User: What is the target, and what is its binding site like?

Model: It is a ubiquinol-cytochrome c chaperone domain-containing protein from Alphaproteobacteria, possibly just one domain of it. The site is helical, combining many lysines and arginines with exposed tyrosines and other hydrophobic side chains.

User: Here is the target sequence: MDKKLLIDIYKKILDQSNKRFFFDKVKVSESFSSRVEIFQLNIIFVLYFCEEKKISKKFSKNLINYFLDDMESAIREIGVSETSIGRKKRIIAENFYGRLYSYTEIFKNKKLDKKLIEKKLKKNFKSSEIEYGSLLRYIVLNINLFSRLNKISFINLDFDYVDLE

The starting design is a 65-residue minibinder: MTEKEKLIKKFKEAAKKFKELEKKYGPDWTPETDKAFDELKSVKTDLTVNGFIKDAHELYNKYVL

Structure prediction before any mutation:
Amino acid sequence: MDKKLLIDIYKKILDQSNKRFFFDKVKVSESFSSRVEIFQLNIIFVLYFCEEKKISKKFSKNLINYFLDDMESAIREIGVSETSIGRKKRIIAENFYGRLYSYTEIFKNKKLDKKLIEKKLKKNFKSSEIEYGSLLRYIVLNINLFSRLNKISFINLDFDYVDLE
Amino acid sequence: MTEKEKLIKKFKEAAKKFKELEKKYGPDWTPETDKAFDELKSVKTDLTVNGFIKDAHELYNKYVL
Repeated sequence: MDKKLLIDIYKKILDQSNKRFFFDKVKVSESFSSRVEIFQLNIIFVLYFCEEKKISKKFSKNLINYFLDDMESAIREIGVSETSIGRKKRIIAENFYGRLYSYTEIFKNKKLDKKLIEKKLKKNFKSSEIEYGSLLRYIVLNINLFSRLNKISFINLDFDYVDLE
Repeated sequence: MTEKEKLIKKFKEAAKKFKELEKKYGPDWTPETDKAFDELKSVKTDLTVNGFIKDAHELYNKYVL
């Protein structure tokens, strides 16, 4: 799979995850862990799309590995000791795969179970400050976007996530 | 053996190796434990991208957690 496409898609996911409406409207904390929750959600939309449209298993594998490596690099930069890096790597991987499984189970159902989605969002984000109704709307809008997205538009980067407002 | 069965076997082998090393060396991972975890991650990713994410989730809970 094209390394350029991987890097370009990753940048698009990162740019989306830094949009101000997550923090200003949805009230997600700007902490590292909360930013990773947003980032994981936006990656998982792409992974789900790749599974549904039969993009490349190699591309999906590369995207997952790129994310996990990027997170390891990020925790090294903030000064996590070499003796604790392994435990942090395990937690990051477990958190990501847990979200990938739970969100994928939600996305594949034709009728979205809003109560279940909200419960999982509360478990993952762990904040009473968050406007979960807005976050749920974001998920619904983007499931619809990615369900209509075709392979050519994806490869050409001819798409954008749906923003709130 | 099916592709799924091959990946499950590989997962169990990688999980066993990782857990033995983690138990032996404790919470402060050695390079060997780190490499074993990377191999385990790789097999979990293979299961996931091959459409076996539910199996990957259940196997990890059973053999790693």

How should I read the comparisons?

Model: Every structure, and every gain, loss or unchanged result, is a computational estimate rather than a measurement. Each variant is made from, and compared with, the best design so far, called the baseline.

User: The binder's K44, in helix 2, rests against the target's Y97. After K44→F, does the binder attach better?

Model: Yes, it is predicted to attach better. F44 still lies against Y97, while the binder's H57 gains contact with that tyrosine and a hydrogen bond to its backbone. The binder's Y60 also gains a hydrogen bond to the target's R90. An aromatic ring probably suits the tyrosine better than a flexible, charged chain. This becomes the baseline.

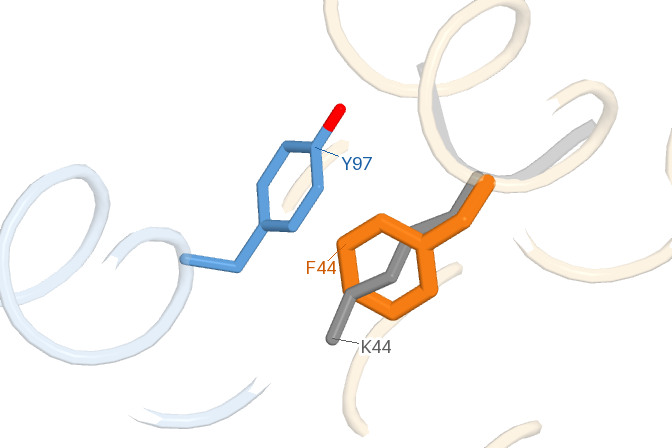
K44→F beside the target's Y97, with the old side chain gray, the new one orange and the target residue blue. The close-ups each come from a single predicted structure, whose polar contacts are dashed; the text goes by what most predictions agree on, which may be fewer bonds.

User: The binder's D38, in helix 2, forms a salt bridge with the target's K89, and I53, in helix 3, touches the target's L100 and Y101. Do D38→V and I53→V make it stick better?

Model: No, predicted binding is far worse. V38 has no lasting contact and V53 reaches only Y101. The binder's T48 and H57 also let go of the target's Y97. Both the lost charge pair and the thinner packing could contribute.

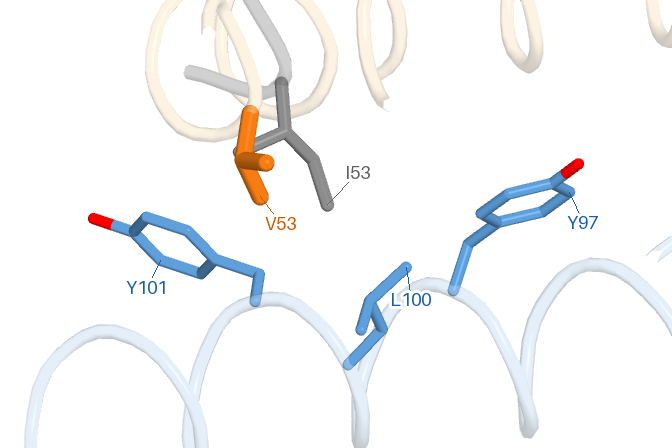
I53→V with the target's Y97, L100 and Y101.

User: The binder's loop residue P27 hydrogen-bonds through its backbone to the target's R87, and D34, in helix 2, pairs with the target's K89. Is weaker binding predicted with P27→A and D34→N?

Model: No, comparable binding is predicted. A27 only grazes the target's T83 and R87, while N34 hydrogen-bonds to K89, which may compensate for the salt bridge. Neither change is kept.

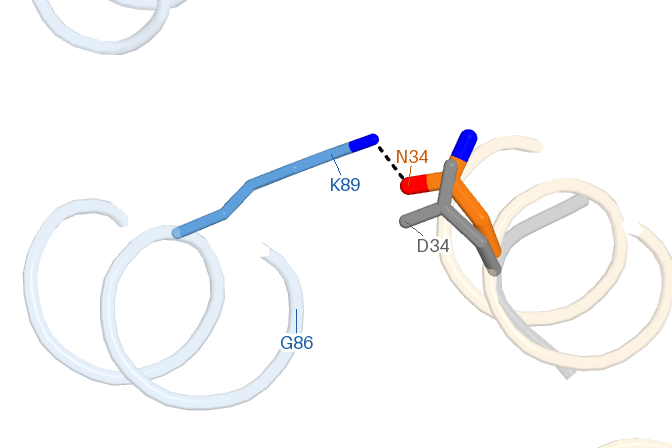
D34→N with the target's G86 and K89.

User: The binder's loop residue W29 lies on the target's G86 and R90, and T48, in helix 2, touches the target's Y97. Is attachment better after W29→Q and T48→R?

Model: No, it is predicted to attach far less well. The binder cannot be placed reliably, so there are no new contacts to interpret. Removing a broad ring or bringing arginine to a positive site could each be costly.

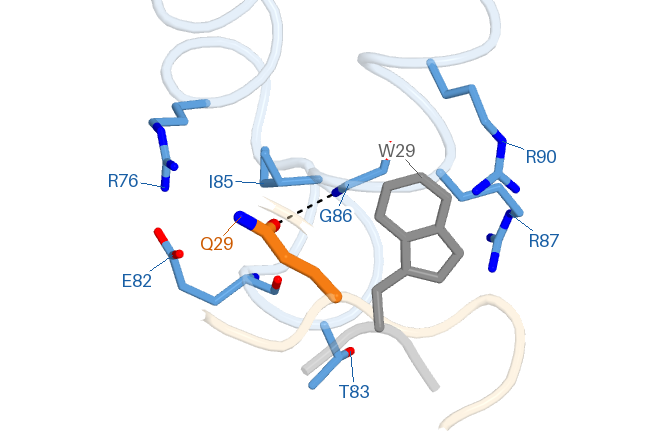
W29→Q with target residues including G86, R87 and R90.

User: Does D38→W, replacing the binder's salt bridge partner for the target's K89, improve binding?

Model: No, it makes modelled binding worse. W38 leans on K89, and the binder's K41 gains a hydrogen bond to the target's N65. Here, those contacts apparently do not repay the lost charge pair.

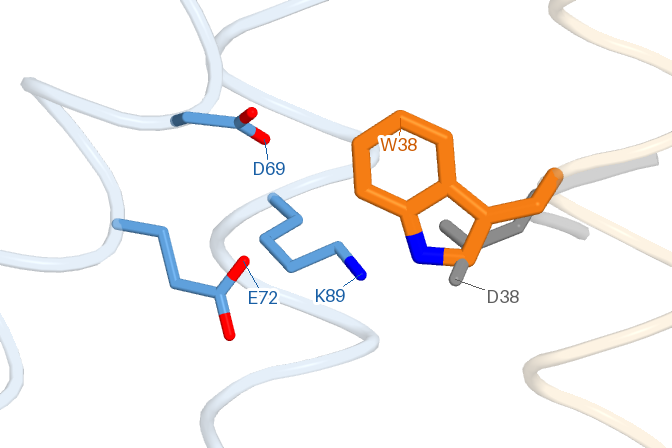
D38→W with the target's D69, E72 and K89.

User: The binder's F37, in helix 2, sits against the target's R90 and A93. Should F37→Y bind less well?

Model: No, similar binding is expected. Y37 keeps R90 but loses A93. Either ring seems able to cover the arginine, and the hydroxyl brings no evident benefit, so F37 stays.

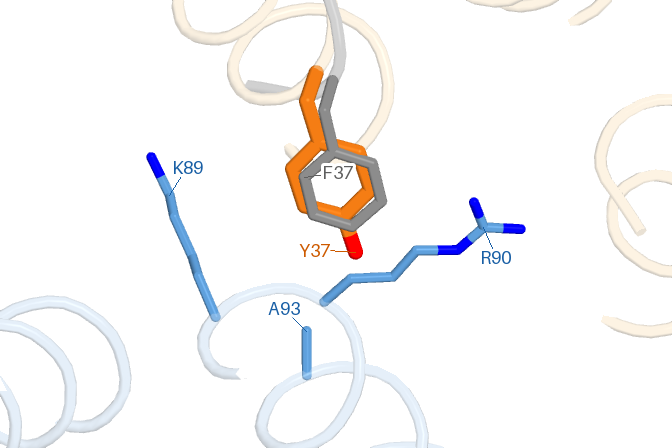
F37→Y with the target's K89, R90 and A93.

User: The binder's V49, in helix 2, nestles among the target's K57, S60 and K61. Does it attach better after V49→A?

Model: No, predicted attachment is far weaker. A49 touches only K57. Valine's branches probably fill the space beside the lysines' hydrocarbon stems, which alanine is too short to do.

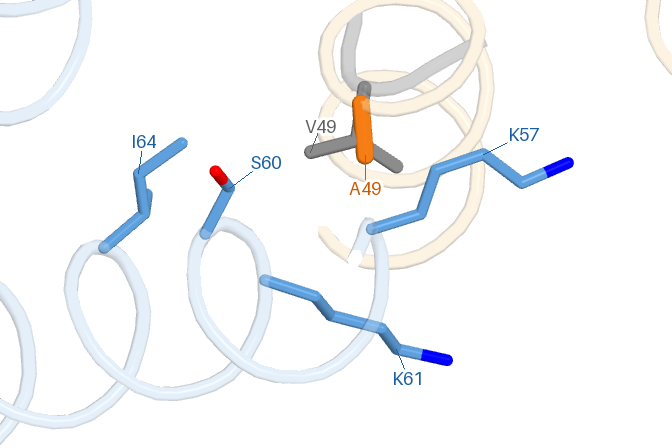
V49→A with the target's K57, S60, K61 and I64.

User: In the binder, E3 in helix 1 has no stable contact, P27's backbone bonds to the target's R87, and I53 touches the target's L100 and Y101. Do E3→L, P27→D and I53→Q make it stick better?

Model: Yes, they improve predicted binding. Q53 stays against Y101 and hydrogen-bonds to its backbone and to the target's T104. L3 makes no lasting contact, and D27 just brushes the target's T83 and R87. The glutamine's bonds are a plausible explanation, though this variant does not isolate them. All three changes enter the baseline.

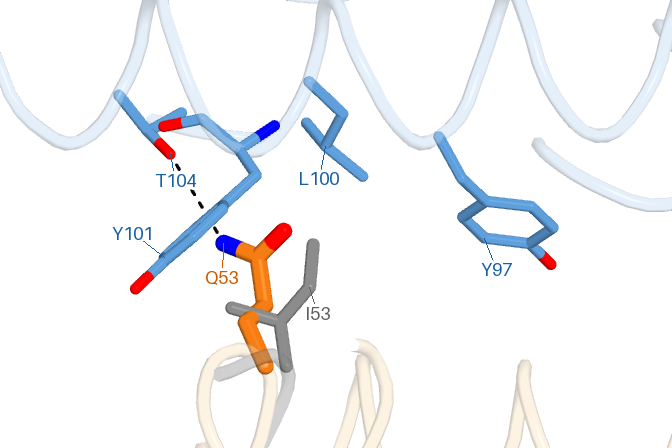
I53→Q with the target's Y97, L100, Y101 and T104.

User: Given those bonds to the target's Y101 and T104, is weaker binding expected from the binder change Q53→E?

Model: Yes, much weaker binding is predicted. E53 still touches Y101 but loses the hydrogen bonds, and the binder's H57 loses its bond to the target's Y97 backbone. Glutamate has nearly glutamine's shape but cannot donate a hydrogen bond to a backbone carbonyl, and its charge is probably unwelcome here.

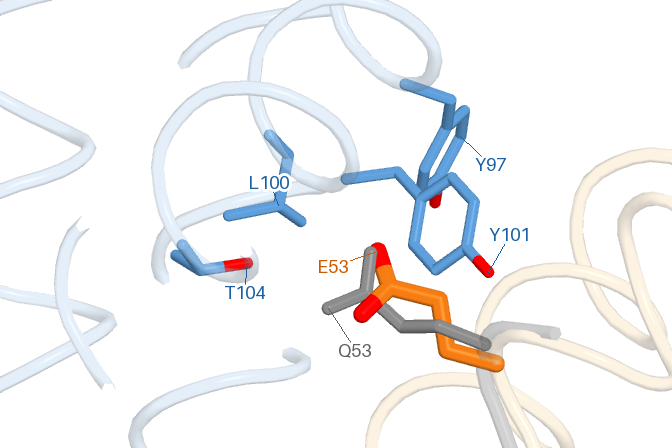
Q53→E with the target's Y97, L100, Y101 and T104.

User: The binder's E22, in helix 1, forms a salt bridge with the target's R90, while S42, in helix 2, skims the target's K61. Is attachment better after E22→V and S42→A?

Model: No, it is computed to be about as before. Neither new residue holds a contact, but the binder's F18 now meets R90. That salt bridge seems dispensable, or the new packing offsets its loss. The baseline stands.

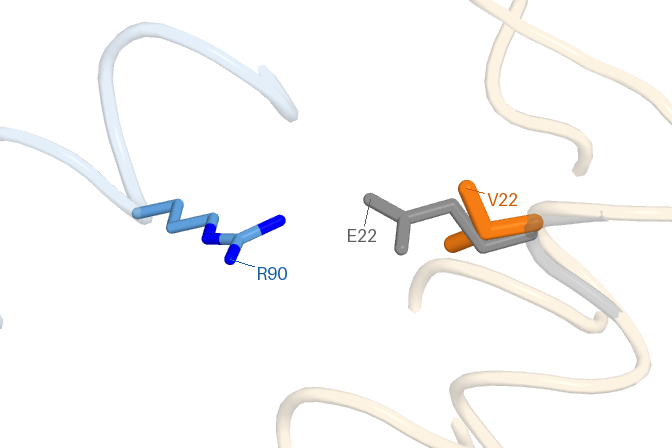
E22→V with the target's R90.

User: The binder's I8, in helix 1, has no persistent contact with the target. Does I8→T improve binding?

Model: No, predicted binding stays roughly where it is. T8 is also away from the interface, which likely explains the result, although the binder's D27 now settles against the target's R87. The change is not kept.

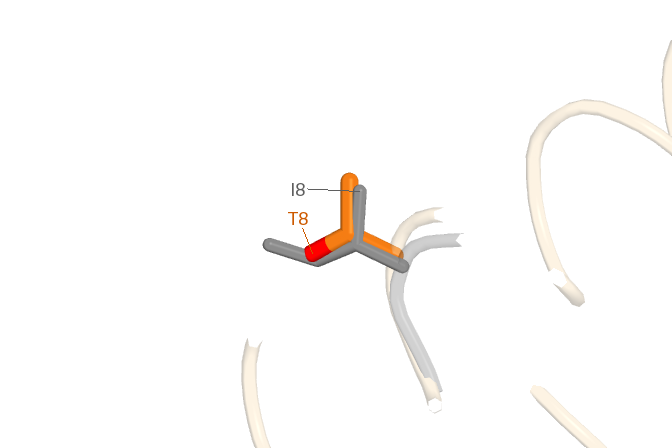
I8→T, with no target residue near enough to draw.

User: The binder's F37 touches the target's K89 and R90, and V49 the target's K57, S60 and K61. Its H57, in helix 3, contacts the target's Y97 and Y101 and bonds to the Y97 backbone. Are F37→Y, V49→I and H57→F expected to weaken binding?

Model: Yes, far weaker binding is predicted. Y37 keeps its partners, I49 loses S60, and F57 touches the target's Y97, G98 and Y101 without the hydrogen bond. The binder's Q53 loses its hydrogen bonds too. Since F37→Y alone is neutral on an earlier baseline, suspicion falls on the extra bulk at 49 or the loss of histidine's polar ring.

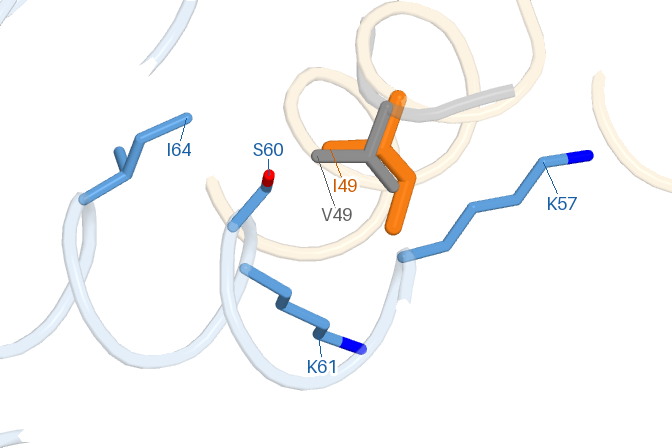
V49→I with the target's K57, S60, K61 and I64.

User: The binder's Y60, in helix 3, hydrogen-bonds to the target's R90 and E94 and rests on E94. Does it attach better after Y60→T?

Model: No, it is predicted to attach far less well. T60 has no lasting contact. Threonine also carries a hydroxyl, but presumably cannot reach across without tyrosine's ring.

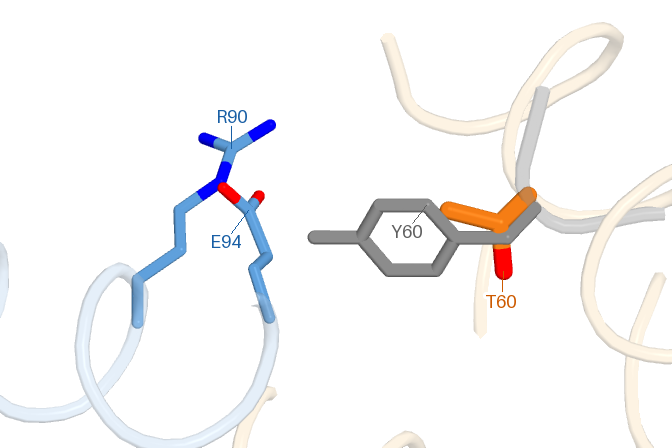
Y60→T with the target's R90 and E94.

User: The binder's K41, in helix 2, touches the target's L68 and sits near its like-charged K89. At the binder's tail, V64 grazes the target's R90, and L65 its R90 and E94. Do K41→L, V64→T and L65→F make it stick better?

Model: No, they make computed binding worse. L41 contacts the target's L68, A93 and Y97, T64's backbone bonds to R90, and F65 has no stable partner. The binder's W29 also reaches the target's R87. These mostly favorable-looking contacts do not explain the decline.

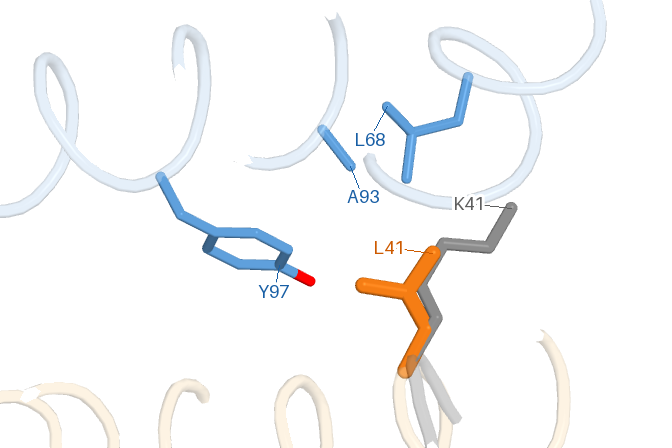
K41→L with the target's L68, A93 and Y97.

User: The binder's T48 lies on the target's Y97, and V49 among the target's K57, S60 and K61. Is weaker binding predicted with T48→I and V49→F?

Model: Yes, far weaker binding is predicted, and the binder shifts position. I48 moves to the target's L100 and Y101, and F49 to its L47, E51 and L100. Despite new contacts from the binder's F18 and D27, its D38 salt bridge disappears, as do hydrogen bonds from its N50 and Q53 to the target's K57 and Y101, respectively. The larger side chains probably do not fit the original arrangement.

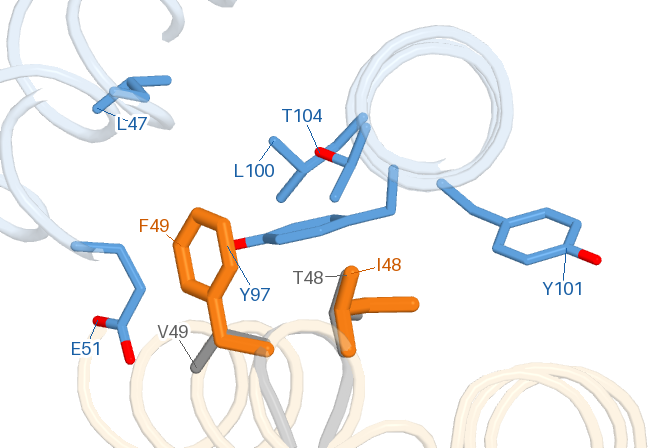
V49→F and T48→I, with the old binder laid onto the new pose, beside the target's L47, E51, Y97, L100, Y101 and T104.

User: With the binder's T48 on the target's Y97, and Y60 bonded to the target's R90 and E94, is attachment better after T48→A and Y60→E?

Model: No, modelled attachment is much poorer. A48 only skims the target's L100, and E60 puts a negative charge near E94. Lost contacts and repulsion likely outweigh new packing by the binder's F18, F37 and Q53.

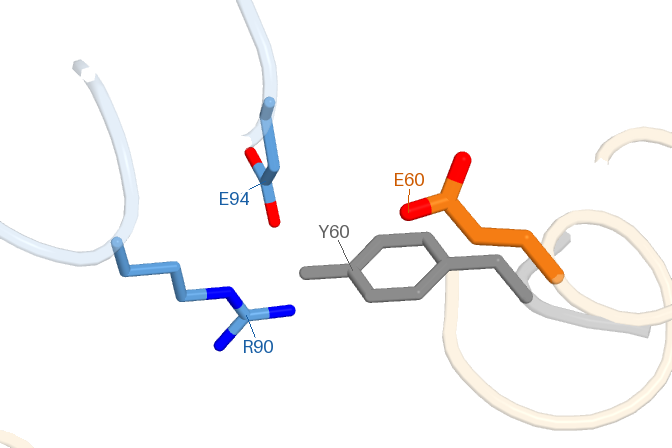
Y60→E with the target's R90 and E94.

User: The binder's Q53 bonds to the target's Y101 and T104, Y60 bonds to the target's R90 and E94, and V64 brushes that arginine. Do Q53→M, Y60→R and V64→A improve binding?

Model: No, predicted binding is far worse. M53 lies against the target's L100, Y101 and T104, R60 scarcely reaches its E94 and G98, and A64's backbone bonds to R90. The binder's T48 and H57 lose the target's Y97. The missing side-chain hydrogen bonds are a likely cause, though no single change can be blamed.

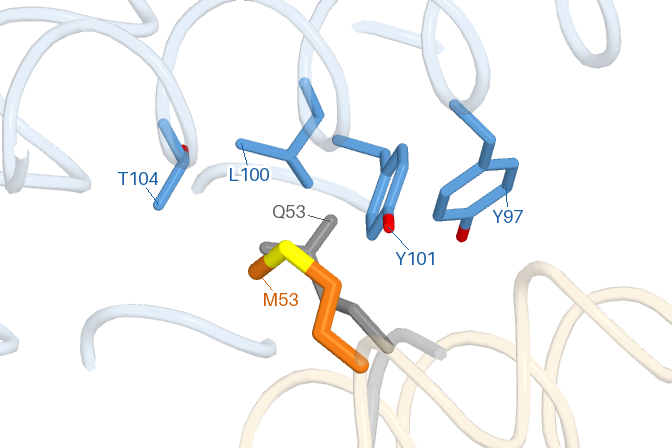
Q53→M with the target's Y97, L100, Y101 and T104.

User: The binder's D38 pairs with the target's K89, and S42 lightly touches the target's K61. Should D38→W with S42→D bind less well?

Model: No, better binding is expected. W38 rests on the target's L68 and K89, and D42 forms a salt bridge with K61. The binder's K41 gains a bond to the target's N65 and contact with its Y97, while the binder's D34 and T45 lose the target's K89 and I64, respectively. Since D38→W alone lowers predicted binding, D42 may tip the balance, but the baseline also differs between those variants. Both changes are kept.

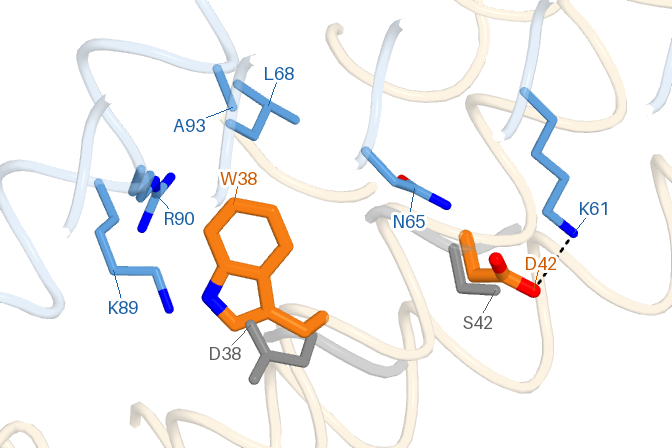
D38→W and S42→D with target residues including K61, N65, L68 and K89.

User: The binder's A14, in helix 1, has no stable contact, and its loop residue D28 grazes the target's R87. Does it attach better after A14→K and D28→E?

Model: No, it is predicted to attach about as before. K14 finds no steady partner and E28 still only grazes R87, though the binder's T45 regains the target's I64. Both changed positions seem peripheral, and the baseline stands.

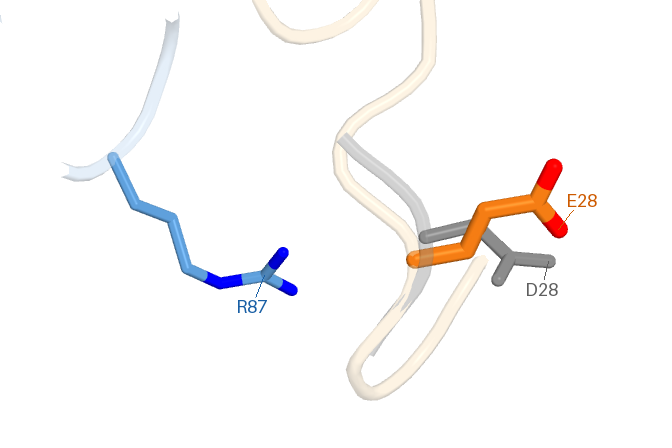
D28→E with the target's R87.

User: Which design is best overall?

Model: The one carrying E3→L, P27→D, D38→W, S42→D, K44→F and I53→Q. Its predicted binding is far better than the starting design's, and its interface is modelled with confidence.

Its sequence is: MTLKEKLIKKFKEAAKKFKELEKKYGDDWTPETDKAFWELKDVFTDLTVNGFQKDAHELYNKYVL

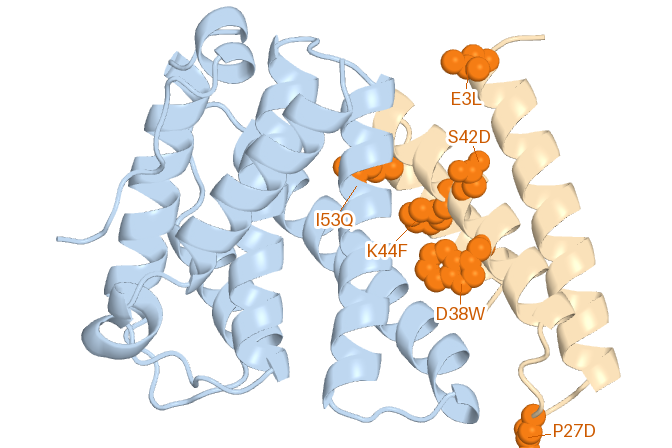
The final complex, with the target pale blue, the binder pale orange and side chains that differ from the start as orange spheres.

User: What does this target want from a binder?

Model: The predictions favor an interface carried by binder helices 2 and 3. On helix 2, they favor an aromatic ring at 44 against the target's Y97 and a snug valine at 49. Acids at 42 and 46 pair with the target's K61, and tryptophan at 38 is favored only in the variant that also has D42. Position 37 accepts phenylalanine or tyrosine. The binder's T48 and loop residue W29 look worth keeping, although neither is changed alone.

On helix 3, the predictions favor side chains that both pack and hydrogen-bond: glutamine at 53 for the target's Y101 and T104, tyrosine at 60 for its R90 and E94, and probably histidine at 57 for its Y97.

They disfavor shrinking binder position 49, putting an acid at 53 or replacing Y60, and the combinations that enlarge 48 or 49 also fare badly. Extra hydrophobic contact does not by itself ensure better predicted binding, especially when it costs a hydrogen bond or salt bridge.